A site made largely of short hydrophobic side chains and exposed backbone poses a problem of fit: a binder must cover the nonpolar surface while accommodating the polar groups within it. The strands and loops of the target, a WD40 repeat domain-containing protein from Aphanizomenonaceae, presented such a site to a helical minibinder of 69 residues. All structures and binding effects were computed rather than measured, and may be mistaken.

Target sequence: EQFTLEGHSSRVYAVAVTADNQRVISGSSDNTVKVWNLQTGEEQFTLEGHSSLVTAVAVTADNQRVISGSDDKTVKVWNLQTGEEQFTLEGHSSRVYAVAVTADNQRVISGSLDNTVKVWNLQTGEEIATFTGDSDFLSCAVALPNQFTDTLTIVAGDAGGMVHFLKLENGGE

Starting binder sequence: NSNLSPEEMLERMGESGKRAIKEAKENGEDPYSYKLAIRTVISKVAEKVGLEELGEKFKDEFDEVMDEQ

Predicted starting complex, target first:
Amino acid sequence: EQFTLEGHSSRVYAVAVTADNQRVISGSSDNTVKVWNLQTGEEQFTLEGHSSLVTAVAVTADNQRVISGSDDKTVKVWNLQTGEEQFTLEGHSSRVYAVAVTADNQRVISGSLDNTVKVWNLQTGEEIATFTGDSDFLSCAVALPNQFTDTLTIVAGDAGGMVHFLKLENGGE
Amino acid sequence: NSNLSPEEMLERMGESGKRAIKEAKENGEDPYSYKLAIRTVISKVAEKVGLEELGEKFKDEFDEVMDEQ
């Protein structure tokens, strides 16, 4: 026999799996990020600090940090081993709807309903670049490196149905 | 305030992605890297709006564009 509860089934808006396939990261309607053991299903951490819905999550390739984006207009960086918040990345003027991280674990990418994509230094928390578009950015990803260039290529989708290719020179300027 | 339905937005993203793959091929760029990133971008939106099946249909369409000569 089944039970029906108010607020049944978890309201998960975002999910990511760690590169080592050991853990799942979830962003939730209760303003938290949760870390789960993939084999046992046990919750390991509840990451509290966002003041609104967590709409996007990502994990660094080295399995060291969690990135979260929220309706509270911030991106947060968390230590995956301790569950502690390392940075709050402020600068977006509306909801952060998408996050990504570069394979070299050096940069965070965020897309927002403020019509911008921002790039952040993961070591310092400083904003590196802002790309301004015509409509809300709903998703982003980092393209695999071109073997002949140092250019970071970001792919982002907006509410107008456009896919953008945004390029930033790595280490150059 | 959006002027597009989620379905219309995803269909446009799919068409935009196909154009981008074709342009990468014409410019001598590596379209495979772009294909993977485009699929990720579209899949993330599709998941958030509950249209995962629509997002998946573009995977085959992108593969077809990759194979055109």

Each variant was made from the best binder so far, the incumbent, and compared with it. Mutated positions are always the binder's.

The first variant combined S to A at position 16 with I to M at position 38. In helix 1, S16 had touched target V163 and hydrogen-bonded to its backbone; in helix 2, I38 had rested on target F165. By the model's reckoning, the variant was a weaker binder than the starting design. Both new residues touched V163, but the hydrogen bond and the F165 contact were gone, and either loss may have mattered.

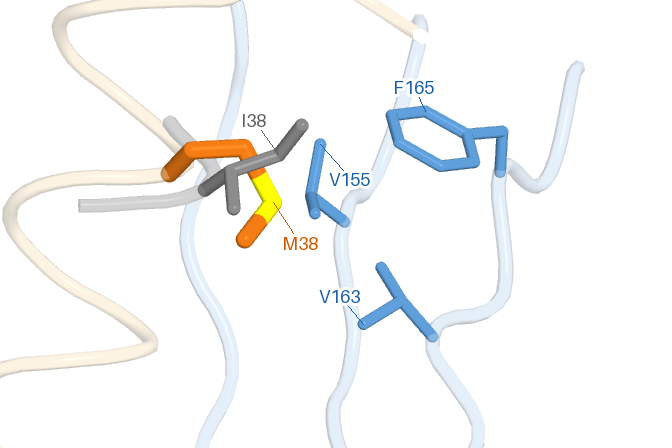
I to M at position 38, with the old side chain gray, the new one orange, and target V155, V163 and F165 blue. Throughout, dashed lines are the polar contacts of just the one model drawn; the text follows the consensus of the predictions, so the two can differ.

N to S at position 1 came with M to I at position 9. N1 had no stable contact, while M9, in helix 1, lay against target L138 and A159. The pair was predicted to help binding and was carried forward. S1 grazed A159, I9 retained contact with it, and binder K44 gained a hydrogen bond to the target C140 backbone. The binder may have settled more favorably, though neither mutation could be credited alone.

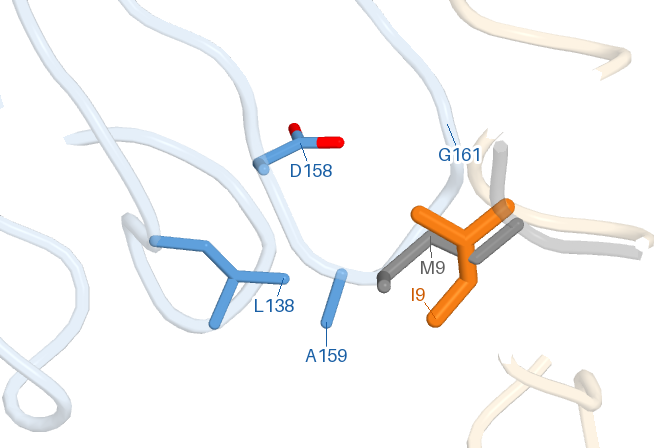
M to I at position 9, with target L138, D158, A159 and G161.

G to D at position 17 and D to E at position 30 altered residues that had only brushed target V163 and N146, respectively. The mutations seemed to diminish computed affinity greatly. No reliable binding arrangement emerged. Aspartate may have forced bulk and charge between helix 1 and a nonpolar surface.

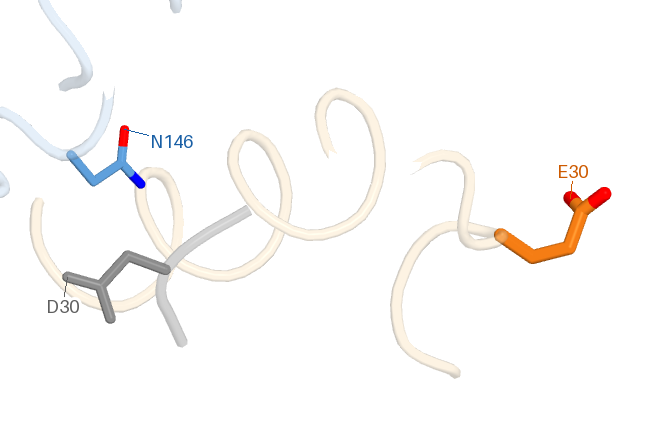
D to E at position 30, overlaid on the earlier design's pose, with target N146.

R to Q at position 12 accompanied S to A at position 16. R12 had touched target G161, while S16 now met target M162 as well as V163. In predicted binding, this variant was inferior to the incumbent. Q12 preserved its contact, but A16 lost M162 and the hydrogen bond to V163. Two setbacks involving alanine suggested that it filled this position poorly.

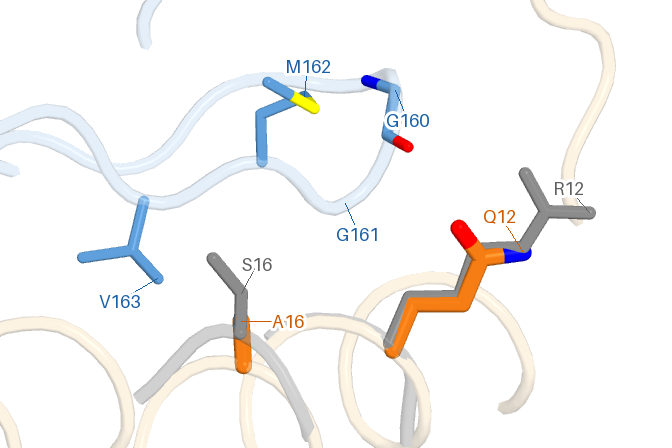
S to A at position 16 and R to Q at position 12, with target G160 through V163.

E to F at position 29 was paired with A to E at position 37. Loop residue E29 had formed a salt bridge with target K167, and A37, in helix 2, had sat against target A143 and V155. With these mutations, the modelled complex was far weaker. Its geometry was uncertain, but removing an ion pair and burying a carboxylate were both plausible costs.

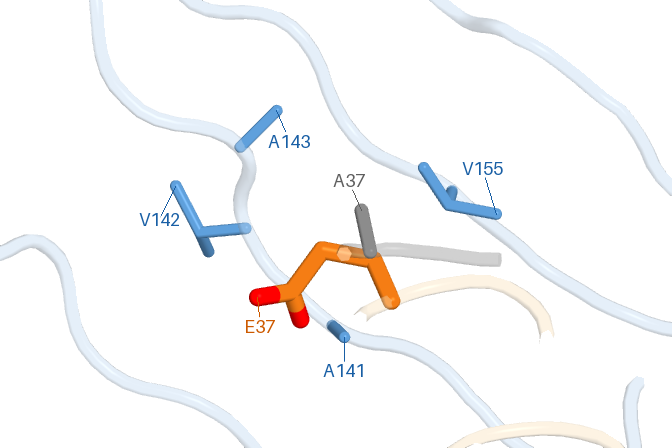
A to E at position 37, with target A141, V142, A143 and V155.

Y to F at position 34 and V to T at position 41 both lay in helix 2. Y34 had contacted target T153 and F165; V41 had covered target S139, C140, V155 and A156, its backbone hydrogen-bonded to S139. The variant's predicted grip was much looser. F34 met target A143 and F165, while T41 lost C140 and hydrogen-bonded to the V155 backbone. That bond perhaps failed to repay burial of a hydroxyl. Phenylalanine also could not form the bond to target K167 that tyrosine made in some models.

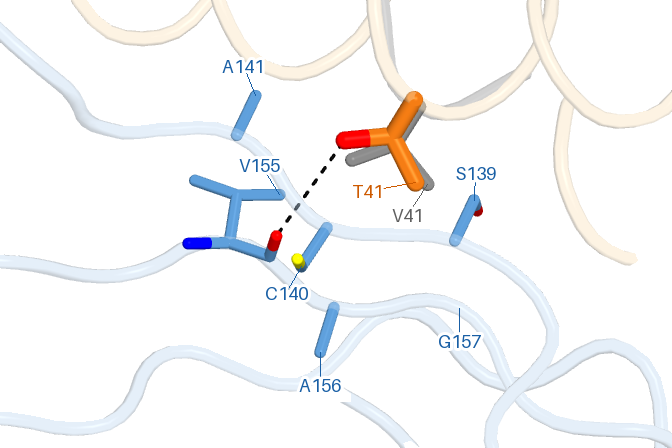
V to T at position 41, with target S139, C140, V155 and A156.

A to V at position 37 and V to N at position 41 changed neighboring helical turns that shared contact with target V155. The model rated this variant a far weaker binder than the incumbent. It could not be placed with confidence; crowding at 37 or an amide on a nonpolar patch might have been responsible.

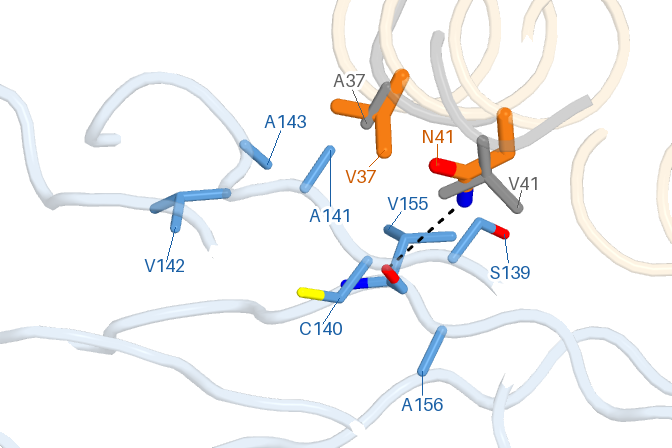
V to N at position 41 and A to V at position 37, with target S139 through A143, V155 and A156.

Y to L at position 34 and V to L at position 41 replaced the ring beside target T153 and F165 and the valine over target C140 and V155. The pair was predicted to hurt binding badly. L34 kept only F165, and binder E29 lost its salt bridge, although L41 extended to target G157 and V163. The missing ring or excess bulk at 41 may have outweighed that wider reach.

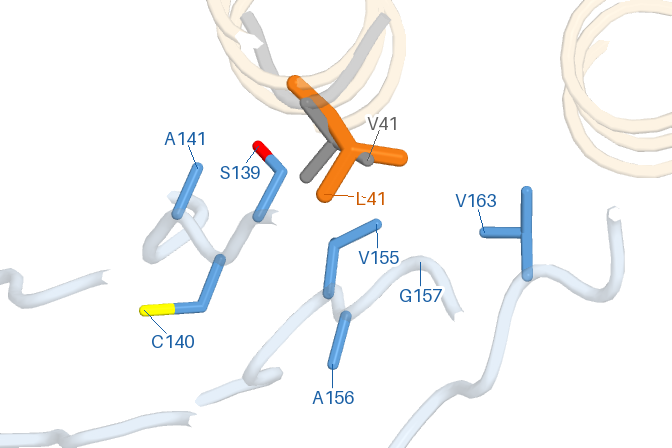
V to L at position 41, with target S139, C140, V155, G157 and V163.

S to T at position 1 joined Y to W at position 34. S1 had skimmed target A159, and Y34 had spanned target T153 and F165. These mutations appeared to diminish predicted affinity. T1 made no lasting contact and W34 held only F165, suggesting that the larger ring fitted less well than tyrosine.

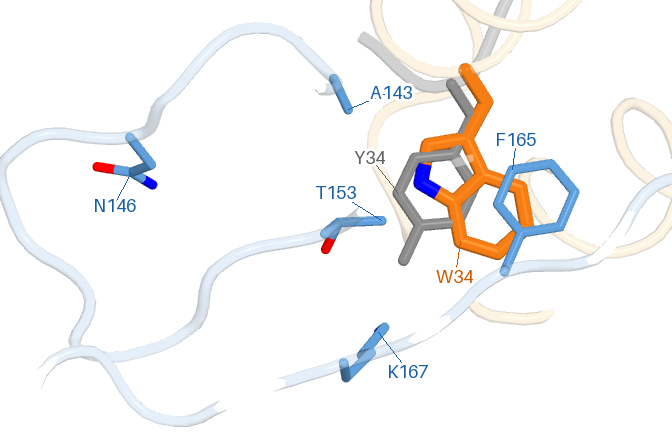
Y to W at position 34, with target A143, N146, T153, F165 and K167.

A to V at position 20 was tried with A to G at position 37. A20, in helix 1, had faced target F165, and A37 target A143 and V155. As a binder, the variant was expected to be inferior to the incumbent. V20 still met F165, but G37 lost A143 and scarcely reached V155. Glycine probably left a gap and may have destabilized the helix.

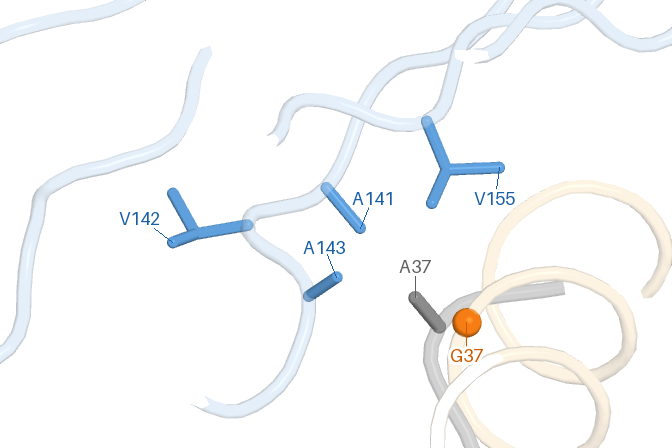
A to G at position 37, with target A141, V142, A143 and V155.

V to I at position 41 came with E to A at position 52. V41 had nestled among target S139, C140, V155 and A156, whereas E52, in helix 3, had no persistent target partner. When these were introduced, the computed complex was weaker. A52 stayed uninvolved, and I41 added target A141 and V163, but binder M13 lost V163. Even one extra carbon may have disturbed neighboring packing.

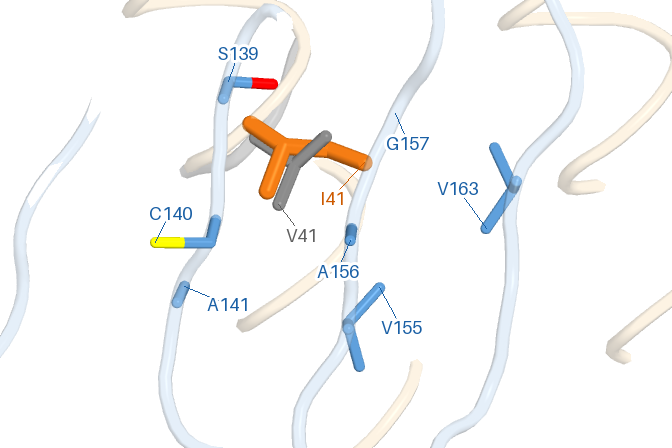
V to I at position 41, with target S139, C140, A141, V155 and V163.

Y to R at position 34 was combined with K to S at position 48. Y34 had adjoined target T153 and F165; K48, in helix 2, had leaned on target Y97 and hydrogen-bonded to the backbones of target T55 and Y97. The modelled grip was far looser than before. No dependable complex was obtained. Serine was probably too short to replace lysine, and arginine may have been repelled by target K167.

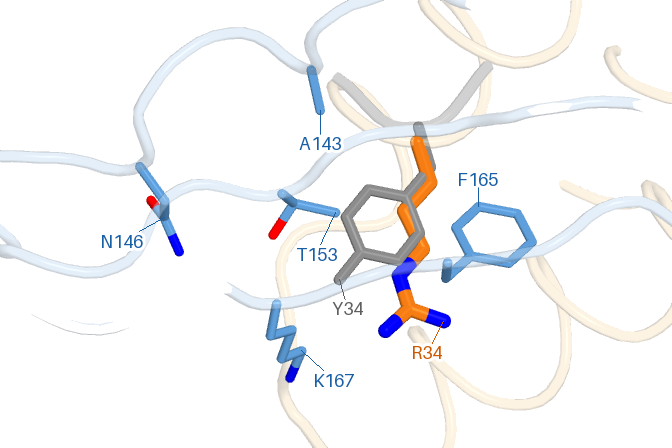
Y to R at position 34, with target A143, N146, T153, F165 and K167.

S to Q at position 16 was paired with I to L at position 38. S16 had touched target M162 and V163, bonding to the latter's backbone, and I38 had touched target F165. By the model's reckoning, this variant was a stronger binder, and it became the incumbent. Q16 kept both neighbors without the hydrogen bond, while L38 reached target V155, V163 and F165. Broader nonpolar packing plausibly compensated for that bond and for binder K44's lost bond to target C140, although the mutations were not tested separately.

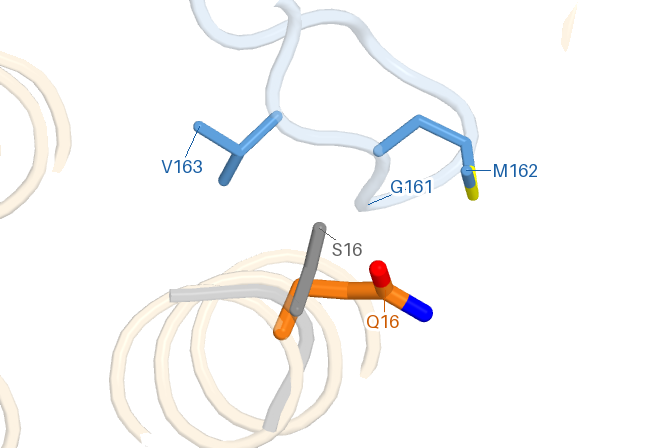
S to Q at position 16, with target G161, M162 and V163.

L to V at position 4 accompanied A to V at position 37. Loop residue L4 had lain on target G160, and A37 on target A143 and V155. The calculation suggested that the pair hurt binding severely. V4 kept G160 and V37 added target A141, but binder L38 lost V155. Valine may have propped helix 2 away from the surface, a cost that new hydrogen bonds elsewhere apparently did not offset.

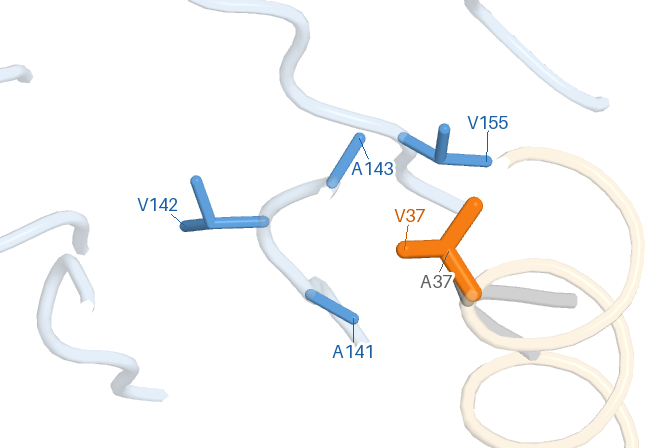
A to V at position 37, with target A141, V142, A143 and V155.

E to R at position 29 joined K to R at position 48. E29 now only grazed target K167, while K48 still engaged target T55 and Y97. The mutations seemed to diminish modelled affinity sharply. R48 reproduced the lysine's contacts, but R29 brought positive charge near K167, making repulsion the likelier cause.

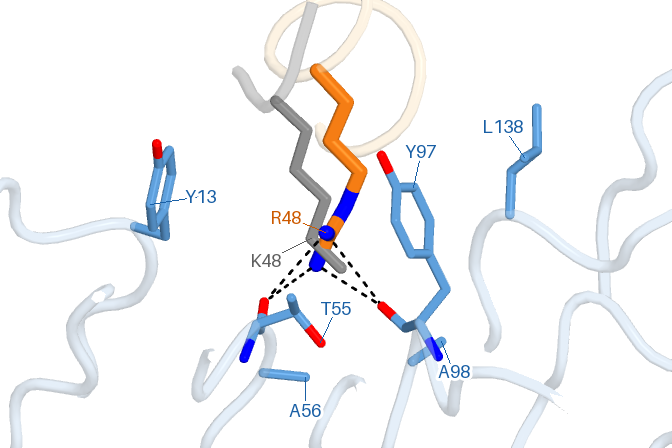
K to R at position 48, with target T55, A56, Y97, A98 and L138.

M to H at position 13 and A to I at position 20 both altered helix 1. M13 had lain across target G157, D158, G161 and V163, bonding backbone to backbone with G161; A20 had touched target F165. In predicted binding, the variant was far inferior to the incumbent. H13 exchanged the G161 bond for bonds to the target D158 and M162 backbones, and I20 added V163. A rigid, polar ring perhaps suited this surface less than flexible methionine, or isoleucine crowded it.

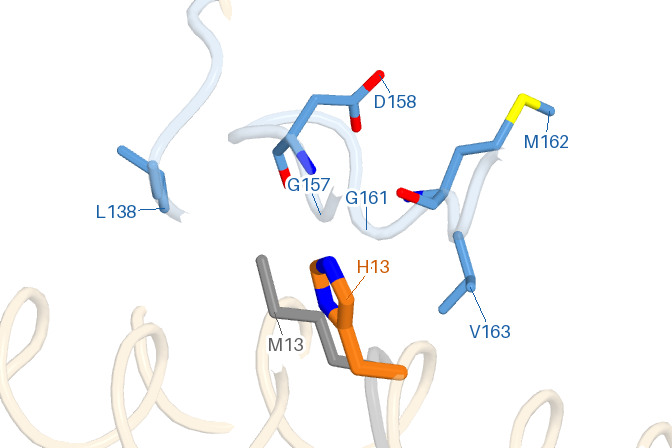
M to H at position 13, with target G157, D158, G161, M162 and V163.

I to N at position 9 came with V to M at position 41. In the incumbent, I9 touched target L138 and A159, and V41 sat on target C140 and V155. With these mutations, the predicted complex was much weaker. N9 lost L138 while bonding to the target D158 and A159 backbones, and M41 traded C140 for packing against target S139 and V163. Reduced hydrophobic cover and an oversized residue at 41 were both possible explanations.

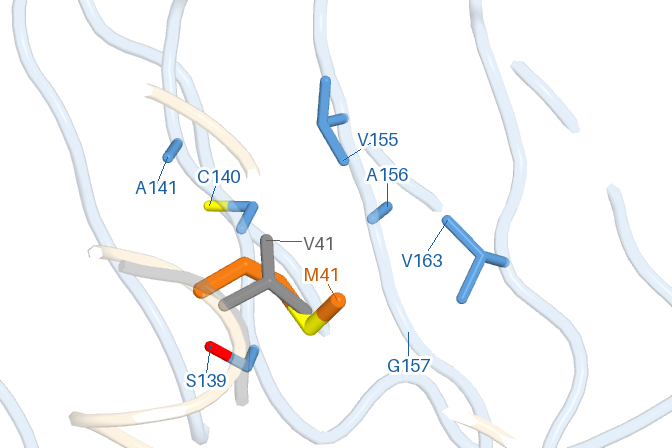
V to M at position 41, with target S139, C140, V155 and V163.

The best design carried N to S at position 1, M to I at position 9, S to Q at position 16 and I to L at position 38. It was predicted to bind far better than the start, with a confidently modelled interface in which S1 hydrogen-bonded to target D136.

Final binder sequence: SSNLSPEEILERMGEQGKRAIKEAKENGEDPYSYKLALRTVISKVAEKVGLEELGEKFKDEFDEVMDEQ

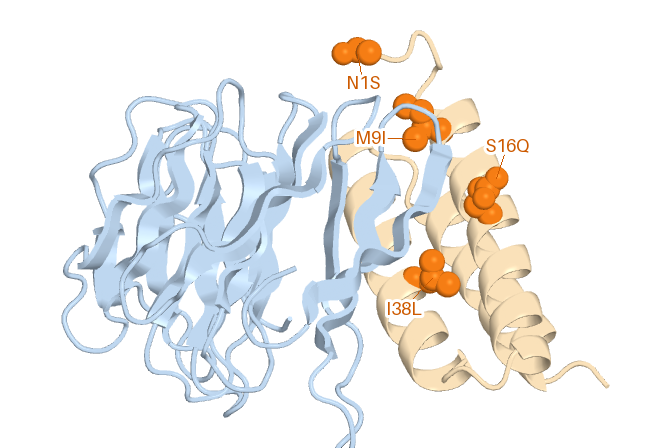
The final complex, with the target pale blue, the binder pale orange and side chains that differ from the start as orange spheres.

Although paired mutations left individual preferences tentative, the predictions favored a closely sized nonpolar face on two helices. On binder helix 1, this meant hydrophobic I9 beside target L138 and A159, flexible M13 over target G157 and G161, Q16 against target M162 and V163, and small A20 at target F165. On helix 2, it meant small A37, compact V41 and aliphatic L38 around target V155, flanked by tyrosine at 34 for target F165 and K167 and a long, basic residue at 48 for the target T55 and Y97 backbones. The predictions disfavored variants with acidic residues at 17 or 37, positive charge near target K167, glycine or valine at 37, and larger or more polar residues at 41. Extra contacts and hydrogen bonds generally brought no predicted gain when the nonpolar fit was disturbed.